Questions on an antibody against DivIVA

The target is the cell division protein DivIVA from Bacillales, possibly one domain of it: MENKIFTLSEANELLPQLKADLTRLQNLTKQFEKQYMDYQKEKTDFEQAFVAEQGSMDPFFEQESQLEFMKMEADLLIENFARKGVQLKMINPGLIDFPAVLDGEDILICWKEGEERVSHYHGWNDGFAGRKEFPQ
The starting design, an antibody Fv numbered sequentially along each chain: VH: EVKLLESGGGLVQPGGSQKLSCAASGFPYQAPWMSWVRQAPGKGLEWIGEISMLIKFENYTPSLKDKFIISRDNAKNTLYLQMSKVRSEDTALYYCARTKRNRLLYWGQGTTLTVSS VL: DIVMTQAAFSNPVTLGTSASISCRSSKSLERSREQIHLYWYLQKPGQSPQLLIYQLSNLASGVPDRFSSSGSGTDFTLRISRVEAEDVGVYYCAQGRLFLYTFGGGTKLEIK

The predicted pose of the binder on its target:
């Protein structure tokens, strides 16, 4: 499985598309979380109200199908980050790492949602808290 | 390559608590979910639950949800399984697994929890 | 909740012949036009489980094509043509819909 090595310039060139993908993923996961919570409550209420319609059609068929579709779509969106060679570390706030090399050492170029451009990096073991800004 | 290493098993008294860990390395870019699965001696596989590695979401086998808490520490790339009020039926080999589209593709070697003897 | 049922043992087979392992779900695993979320895992003696089949009939990477899986509704079958000694182990079916992953009890493949 091949990992792309980014320069800072390449990371910034990709950032607009990554922001758009991130926004779509954030919206989808928010909708999913709400719909799943509503589904769980409705299912619990239905079971507690004695199922008078036992033997009828599955009353949750459409809700369950929609939730399964949303999970699949979210998984595909997440995989698209990886197909672009980047590491999606967090969705809210967005945190994206780009494999790179600096002075012969493996590093991660790092962008956090809210930053206008990609401008930071850290070592593979340093995480977000240990990140440093590139000169300039 | 993805590697998963479970730890934290061992001997525990009935009624006690235990926290298992799963250290992940070689991050699989296509697998946003992780699961815990257990196997009692001489028995089959039992899925405990899953957690998203990216959003605050976890889900459990309904009969087990009050016994187990799955959590994660993404800074340490580590998954946890907290269990409480353990009983002899909780004696098992505990696996963590990394999932892609409901495929449990990467399994650790497991860590054994033994509840009192 | 969906219960997956398997016999604990297969019919014993001779090396080089075919084996079949049955699995039944308590509810239909079919939903509209989606793939059926049925999975098969093999656990060889002393090893962690490994994925054989995903979404009813797709072979996982590295799995030989002498393994196949079919079924519909609630009844599913794993077939192994030309059984080899390396196929010894316990075979689990599983369903994985809507964040619930349920294993069958496992079927031990026996060779005469």
């Amino acid at each position: 499985m091949e990992n792309k090595i980014f320069t800072l310039s390449e990371a910034n060139e990709l950032l607009p598309q990554l922001k758009a993908d991130l926004t779509r993923l954030q919206n989808l996961t928010k909708q999913f979380e709400k719909q799943y919570m509503d589904y769980q409550k409705e299912k619990t209420d239905f079971e507690q109200a004695f199922v008078a319609e036992q033997g009828s059609m599955d009353p949750f068929f459409e809700q369950e199908s929609q939730l399964e579709f949303m999970k699949m779509e979210a998984d595909l969106l997440i995989e698209n980050f990886a197909r672009k060679g980047v590491q999606l570390k967090m969705i809210n706030p967005g945190l994206i790492d780009f494999p790179a090399v600096l002075d012969g050492e493996d590093i991660l170029i790092c962008w956090k949602e809210g930053e206008e451009r990609v401008s930071h990096y850290h070592g593979w073991n340093d995480g977000f808290a240990g990140r440093k800004e590139f000169p300039q | 390559e993805v590697k998963l290493l479970e730890s934290g098993g061992g001997l525990v008294q009935p009624g006690g608590s235990q926290k298992l860990s799963c250290a992940a390395s070689g991050f699989p870019y296509q697998a946003p979910w992780m699961s815990w699965v257990r196997q009692a001696p001489g028995k089959g596989l039992e899925w405990i639950g899953e957690i998203s590695m990216l959003i605050k979401f976890e889900n459990y086998t309904p009969s087990l949800k009050d016994k187990f808490i799955i959590s994660r520490d993404n800074a340490k790339n580590t998954l946890y399984l907290q269990m409480s009020k353990v009983r002899s039926e909780d004696t098992a080999l505990y696996y963590c697994a990394r999932t892609k589209r409901n495929r449990l593709l990467y399994w650790g070697q497991g860590t054994t929890l033994t509840v009192s003897s | 909740d969906i219960v997956m049922t398997q016999a604990a043992f297969s019919n014993p087979v001779t090396l080089g012949t075919s084996a079949s392992i049955s699995c039944r779900s308590s509810k239909s695993l079919e939903r509209s036009r989606e793939q059926i979320h049925l999975y098969w895992y093999l656990q060889k003696p002393g090893q962690s489980p490994q994925l054989l089949i995903y979404q009813l009939s797709n072979l996982a990477s590295g799995v030989p094509d002498r393994f196949s899986s079919s079924g519909s509704g609630t009844d599913f079958t794993l077939r192994i043509s030309r059984v080899e000694a390396e196929d010894v182990g316990v075979y689990y079916c599983a369903q994985g819909r809507l964040f619930l992953y349920t294993f069958g009890g496992g079927t031990k493949l026996e060779i005469k």

The structures here, and every gain, loss or lack of effect, are computed estimates, not measurements.

The first mutant combines heavy-chain I55R with light-chain S32E and R97N. In the starting design, heavy-chain Ile55 (CDR-H2) packs against the target's Thr29. Light-chain Ser32 (CDR-L1) sits loosely near Phe61, and Arg97 (CDR-L3) forms a salt bridge with Glu68. What do the three changes do together?

Result: The mutant is predicted to be strongly harmful, and the starting design remains the working design. No reliable placement is predicted for the new side chains, so the contacts cannot explain the loss. Charge may contribute, since S32E adds a negative charge near an acidic part of the target and R97N removes a positive one.

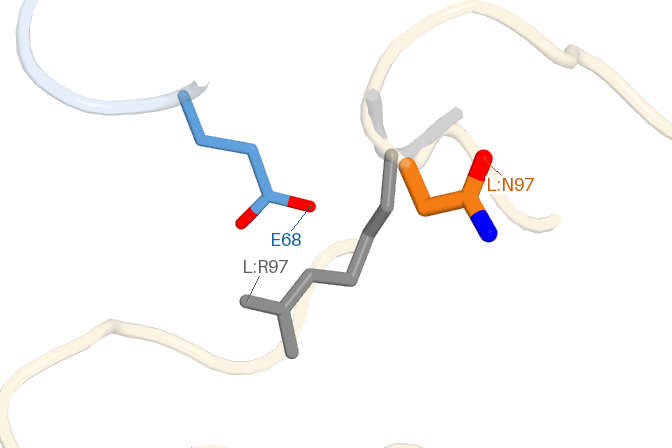
Light-chain R97N beside the target's Glu68, with the old side chain gray, the new one orange and the target's residue blue. Each close-up shows one of several predicted models, with close polar atoms joined by dashes; the text counts only contacts that most of the models share.

Next come three heavy-chain changes: Y29K and P32E in CDR-H1, and R101E in CDR-H3. Tyr29 has no steady contact. Pro32 packs on the target's Ile78, while Arg101 packs on Leu76 and pairs with Glu79. Does the mutant bind better or worse?

Result: It is less likely to bind, by the model, and is set aside. None of the three new residues holds a steady contact. A likely reason is charge: R101E puts a negative side chain where a positive one had paired with Glu79.

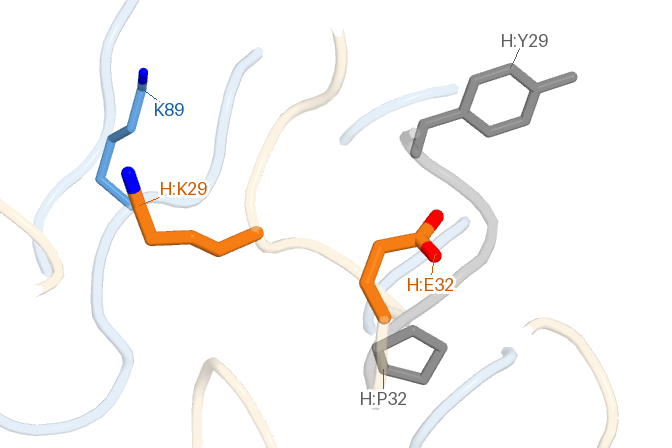
Heavy-chain Y29K and P32E near the target's Lys89, with the old binder laid onto the new pose.

Now light-chain R31G and E34Q, both in CDR-L1. Arg31 forms salt bridges with the target's Asp58, Glu64 and Glu68 and packs on Phe61. Glu34 has no steady contact. How much does binding depend on them?

Result: The pair is predicted to be harmless, though not an improvement, so the working design is unchanged. Neither Gly31 nor Gln34 makes a steady contact, and Leu98 of the light chain also loses its packing on Leu67. Perhaps the salt bridges, formed at a watery surface, repay little of what they cost.

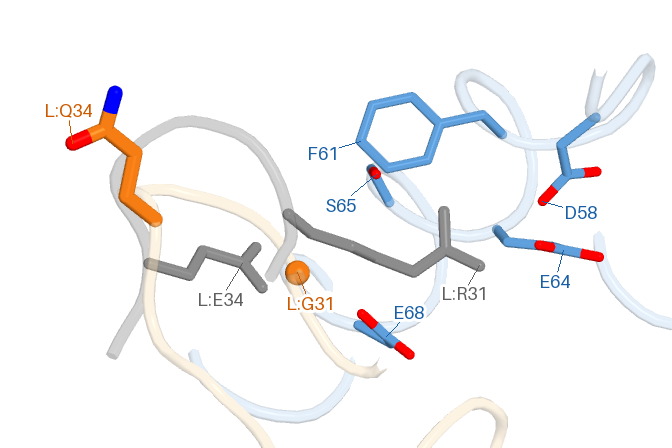
Light-chain R31G and E34Q with the target's Asp58, Phe61, Glu64, Ser65 and Glu68.

Heavy-chain Y29R and L54I are tried together. Tyr29 has no steady contact, whereas Leu54 (CDR-H2) packs on the target's Ile78 and Ile91. Is isoleucine a fair replacement for leucine here?

Result: Predicted binding is about level, and neither change is kept. Arg29 gains no steady contact. Ile54 packs on Ile78 and Leu88, probably because it is as greasy as leucine and similar in size.

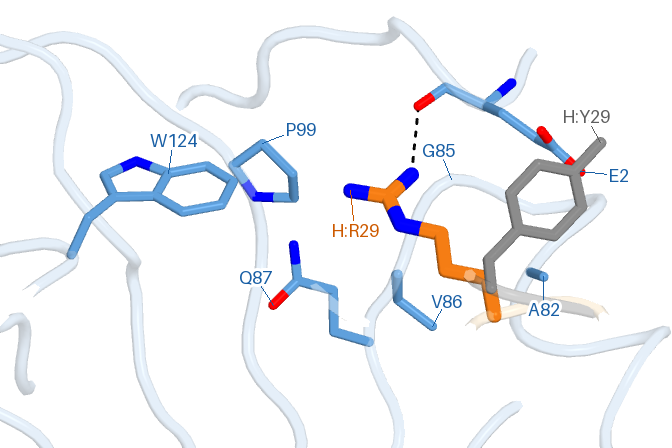
Heavy-chain Y29R and its surroundings on the target, including Ala82, Val86 and Gln87.

Three histidines go into the heavy chain: Y29H, Q30H and K56H. Tyr29 touches nothing steadily, Gln30 lies near the target's Glu79, and Lys56 lies near Glu33. Can histidine make more of these positions?

Result: The mutant is predicted neither to boost nor to diminish binding, and the working design stands. His29 does gain a hydrogen bond to Gln87 and packs on Gln87 and Lys89, while the other two remain loosely placed. New polar contacts at the rim may simply replace contacts with water.

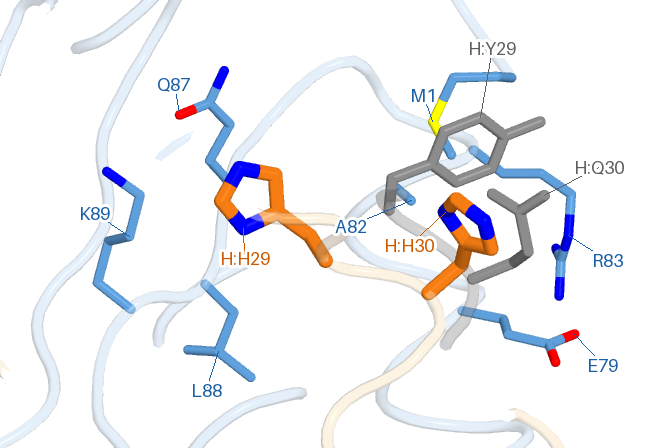
Heavy-chain Y29H and Q30H with target residues including Glu79, Gln87 and Lys89.

The next mutant pairs heavy-chain I55W with light-chain L98G. Ile55 packs on the target's Thr29. Leu98 (CDR-L3) packs on Tyr39, Glu64, Leu67 and Glu68, and its backbone hydrogen-bonds to Glu68. One side chain grows and the other vanishes: what is the net effect?

Result: The mutant is predicted to be helpful, and both changes are carried forward. Trp55 now packs on Thr29, Phe32, Glu33 and Ile91, while Gly98 keeps the backbone hydrogen bond. The broad, greasy tryptophan plausibly helps, but the two changes are not separated.

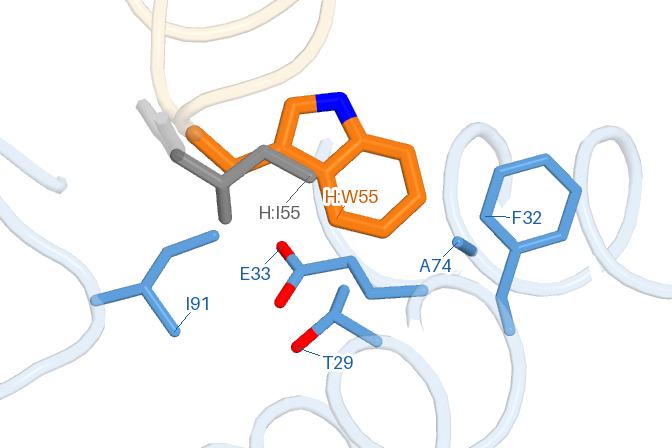
Heavy-chain I55W with the target's Thr29, Phe32, Glu33, Ala74 and Ile91.

With Trp55 and Gly98 in place, heavy-chain A31D and L54D are introduced. Ala31 (CDR-H1) has no steady contact. Leu54 packs on the target's Ile78, Leu88, Lys89 and Ile91. What happens when both become aspartate?

Result: This mutant is predicted to be harmful and is dropped. Asp54 loses all of leucine's packing, and Asp31 touches nothing steadily. A charged side chain is probably a poor match for the greasy surface that Leu54 covers.

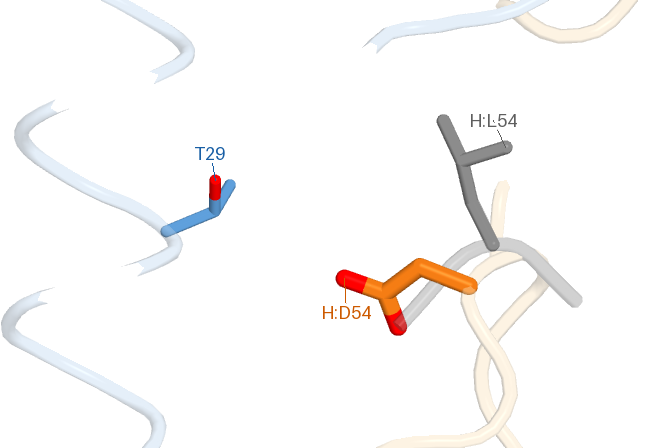
Heavy-chain L54D near the target's Thr29, with the old binder laid onto the new pose.

Heavy-chain F57M is combined with light-chain R97S. Phe57 (CDR-H2) packs on the target's Phe32 and Tyr36, and Arg97 now forms salt bridges with Asp58 and Glu64. Are the aromatic ring and the positive charge both needed?

Result: By the model, the mutant is about as likely to bind as the working design, which does not change. Met57 packs on the same two residues, as a flexible, greasy side chain can. Ser97 loses the salt bridges, but Lys27 of the light chain gains one with Asp58, which may compensate.

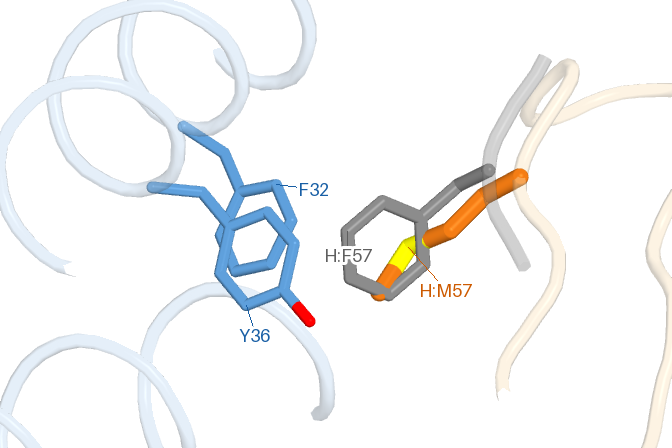
Heavy-chain F57M with the target's Phe32 and Tyr36.

Two more heavy-chain contacts are altered, by L54M and R101Y. Leu54 packs on the target's Ile78, Leu88, Lys89 and Ile91. Arg101 packs on Leu76 and pairs with Glu79. Does either position demand its original residue?

Result: The two changes together are predicted to be harmless, but they are not adopted. Met54 retains Ile78, Leu88 and Ile91. Tyr101 packs on Met72, Asp75 and Leu76, and its backbone hydrogen-bonds to Asp75. This packing may make up for the lost salt bridge.

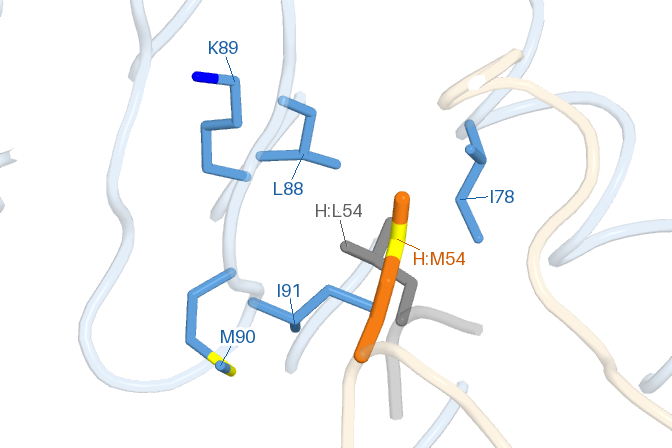
Heavy-chain L54M with the target's Ile78, Leu88, Lys89, Met90 and Ile91.

Now heavy-chain W55I and light-chain G98L restore two starting residues, alongside light-chain R33N. Trp55 packs on the target's Thr29, Phe32, Glu33 and Ile91, and Gly98 makes its backbone hydrogen bond to Glu68. Arg33 (CDR-L1) lies near Ser65 and Phe69. Which set is preferred?

Result: The mutant is predicted to diminish binding, so Trp55, Arg33 and Gly98 stay. Ile55 reaches only Thr29 and Phe32. Leu98 regains packing on Tyr39, Glu64 and Leu67 but loses the backbone hydrogen bond. The smaller side chain at heavy-chain 55 covers less of the target, a possible reason, though the changes are not tested singly.

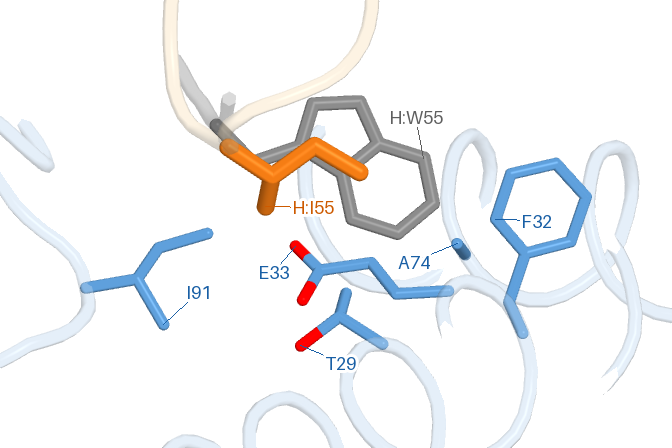
Heavy-chain W55I with the target's Thr29, Phe32, Glu33, Ala74 and Ile91.

Heavy-chain W55H is joined by light-chain G98E and F99W. Trp55 and Gly98 make the contacts just described. Phe99 (CDR-L3) packs on the target's Phe32, Tyr36, Leu67, Glu68 and Lys71. How does this mutant fare?

Result: It is far less likely to bind, by the model, and is rejected. His55 only grazes Thr29 and Glu33. Glu98 pairs with Lys43 but lies close to Glu64, which has the same charge. Trp99 packs on the same residues as Phe99, so lost greasy contact at 55 and repulsion at 98 are the likelier reasons.

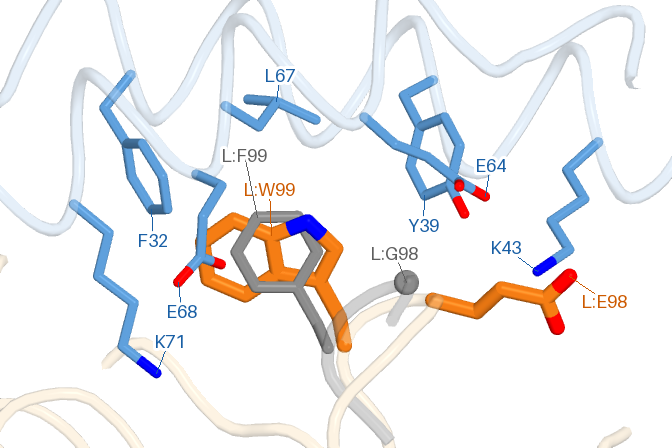
Light-chain F99W and G98E with target residues including Tyr39, Lys43, Glu64 and Glu68.

Aromatic residues enter both chains through heavy-chain Q30F and light-chain S32Y. Gln30 packs on the target's Gln87 and Leu88. Ser32 packs on Phe61 and hydrogen-bonds to Ser65. Does adding rings help here?

Result: The model sees no real difference, and the working design is retained. Phe30 packs on Ala82. The Tyr32 side chain hydrogen-bonds to the backbone of Ser65 and Phe69. Meanwhile, light-chain Arg31 loses its salt bridges with Glu64 and Glu68, so gains and losses may cancel.

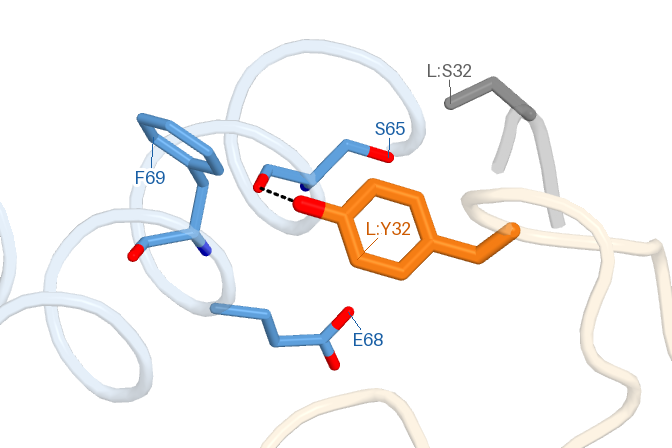
Light-chain S32Y with the target's Ser65, Glu68 and Phe69, and the old binder laid onto the new pose.

Heavy-chain Q30S and A31E are combined with light-chain R97L. Gln30 packs on the target's Gln87 and Leu88, Ala31 has no steady contact, and Arg97 forms salt bridges with Asp58 and Glu64. What should one expect?

Result: The mutant is predicted to boost binding, and all three changes join the working design. Yet Ser30 merely packs on Glu79, Glu31 has no steady contact and Leu97 lies loosely near Glu68. Other contacts are lost too, so the contacts do not explain the gain.

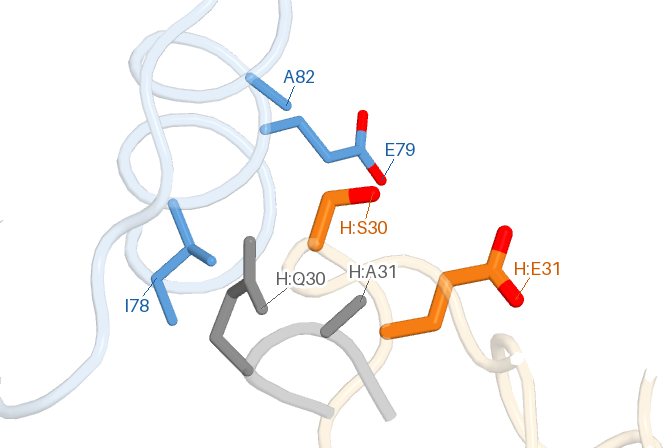
Heavy-chain Q30S and A31E with the target's Ile78, Glu79 and Ala82, and the old binder laid onto the new pose.

Light-chain R31L and F99Y come next. Arg31 packs on the target's Phe61 and pairs with Glu64 and Glu68. Phe99 packs on Phe32, Tyr36, Leu67, Glu68 and Lys71. Can a tyrosine serve in place of the phenylalanine while the arginine is also gone?

Result: The mutant is predicted to be harmful and goes no further. Leu31 keeps only Phe61. Tyr99 hydrogen-bonds to Tyr39 and Glu64 but no longer packs on Phe32, Leu67, Glu68 or Lys71. Tyrosine's added polarity may suit this greasy contact less well, though R31L could share the blame.

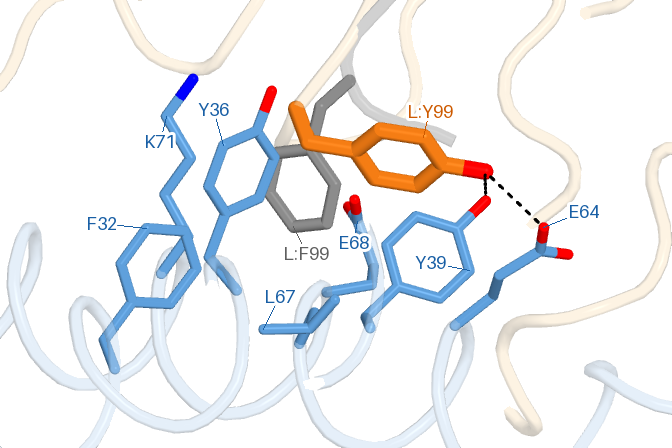
Light-chain F99Y with target residues including Phe32, Tyr36, Leu67 and Lys71.

Heavy-chain K56N and N102Q alter two polar residues. Lys56 (CDR-H2) lies near the target's Glu33, and Asn102 (CDR-H3) lies near Lys71. Does either loose contact matter?

Result: Together the changes are predicted to make little difference, and neither is kept. Asn56 stays near Glu33, while Gln102 has no steady contact. Such slight contacts probably contribute little to begin with.

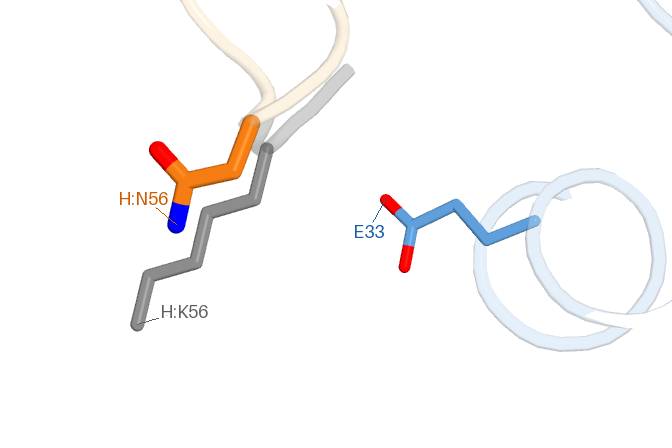
Heavy-chain K56N with the target's Glu33.

Heavy-chain S52N and light-chain E30V are tried together. Ser52 (CDR-H2) has no steady contact, and light-chain Glu30 (CDR-L1) only comes near the target's Phe61. Can changes at such quiet positions register?

Result: They can: the mutant is more likely to bind, by the model, and both changes are carried forward. Asn52 comes near Ile78, and Val30 stays loosely beside Phe61. Elsewhere in the heavy chain, Phe27 packs on Lys89 and Pro32 on Ile78. Removing a negative charge near the target's acidic residues may help, but the direct contacts are too slight to settle it.

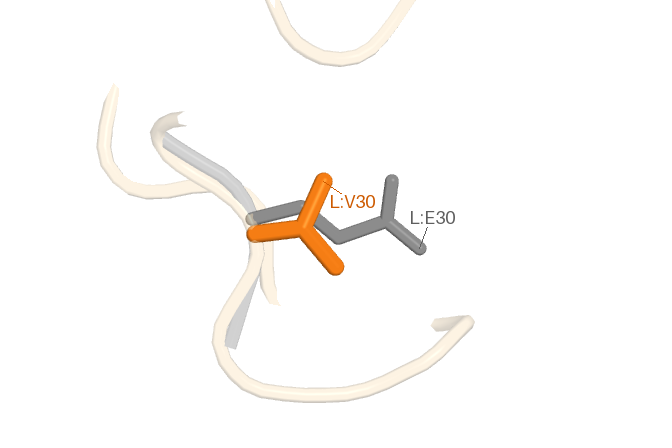
Light-chain E30V, with no target residue close enough to be drawn.

Finally, heavy-chain S30A is paired with light-chain G98D. Ser30 lies loosely among the target's Ile78, Glu79 and Ala82, and Gly98 makes its backbone hydrogen bond to Glu68. Is the glycine essential?

Result: Predicted binding is essentially unchanged, and the working design keeps Ser30 and Gly98. Ala30 stays where serine was. Asp98 loses the hydrogen bond but sits near Tyr39 and Lys43, and its attraction to the lysine may offset part of that loss.

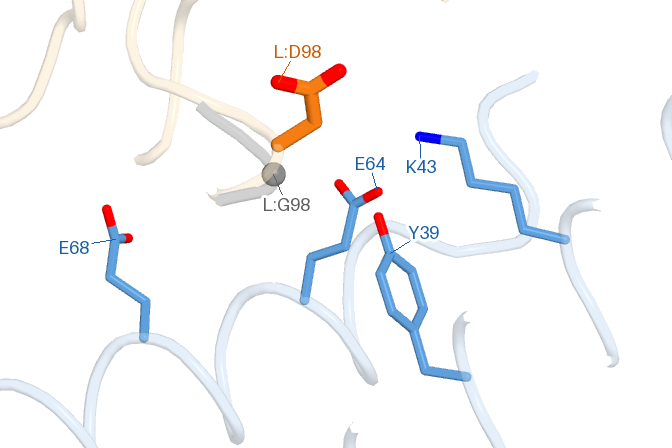
Light-chain G98D with the target's Tyr39, Lys43, Glu64 and Glu68.

The best design overall is therefore the working design with heavy-chain Q30S, A31E, S52N and I55W and light-chain E30V, R97L and L98G, predicted to bind far better than the starting design: VH: EVKLLESGGGLVQPGGSQKLSCAASGFPYSEPWMSWVRQAPGKGLEWIGEINMLWKFENYTPSLKDKFIISRDNAKNTLYLQMSKVRSEDTALYYCARTKRNRLLYWGQGTTLTVSS VL: DIVMTQAAFSNPVTLGTSASISCRSSKSLVRSREQIHLYWYLQKPGQSPQLLIYQLSNLASGVPDRFSSSGSGTDFTLRISRVEAEDVGVYYCAQGLGFLYTFGGGTKLEIK

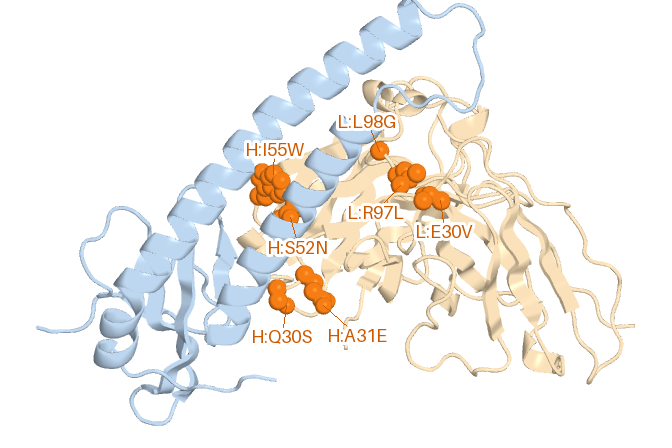
The whole final complex, with the target pale blue, the binder pale orange and the side chains that differ from the start shown as orange spheres.

What does this target want from a binder? The predictions favor greasy side chains over its greasy patches. At heavy-chain 54, Leu, Ile and Met all appear acceptable against Ile78 and its neighbors, while Asp appears in a harmful mutant. At heavy-chain 57, Phe or Met suits Phe32 and Tyr36. Heavy-chain 55 seems to favor Trp, which spans Thr29, Phe32, Glu33 and Ile91; Ile, Arg and His there all belong to weaker combinations. Light-chain Phe99 is best kept, since neither Tyr nor Trp appears in a successful mutant.

Polar contacts need more caution. Heavy-chain 101 accepts Arg, which pairs with Glu79, or Tyr, but Glu appears only in a harmful mutant. Light-chain 98 tolerates Gly or Asp, whereas Glu and a return to Leu occur in losing combinations. Light-chain Arg31 and Arg97 look replaceable in some settings despite their salt bridges. Heavy-chain Trp33, which packs on Lys71 and hydrogen-bonds to Asp75, and Asn59, which hydrogen-bonds to Tyr36, are never changed, so their importance is untested.

The predictions advise against placing negative charge beside the target's Glu64, Glu68 or Glu79, or charge of any kind on its greasy patches. Because every mutant combines changes, these remain leads to test one at a time.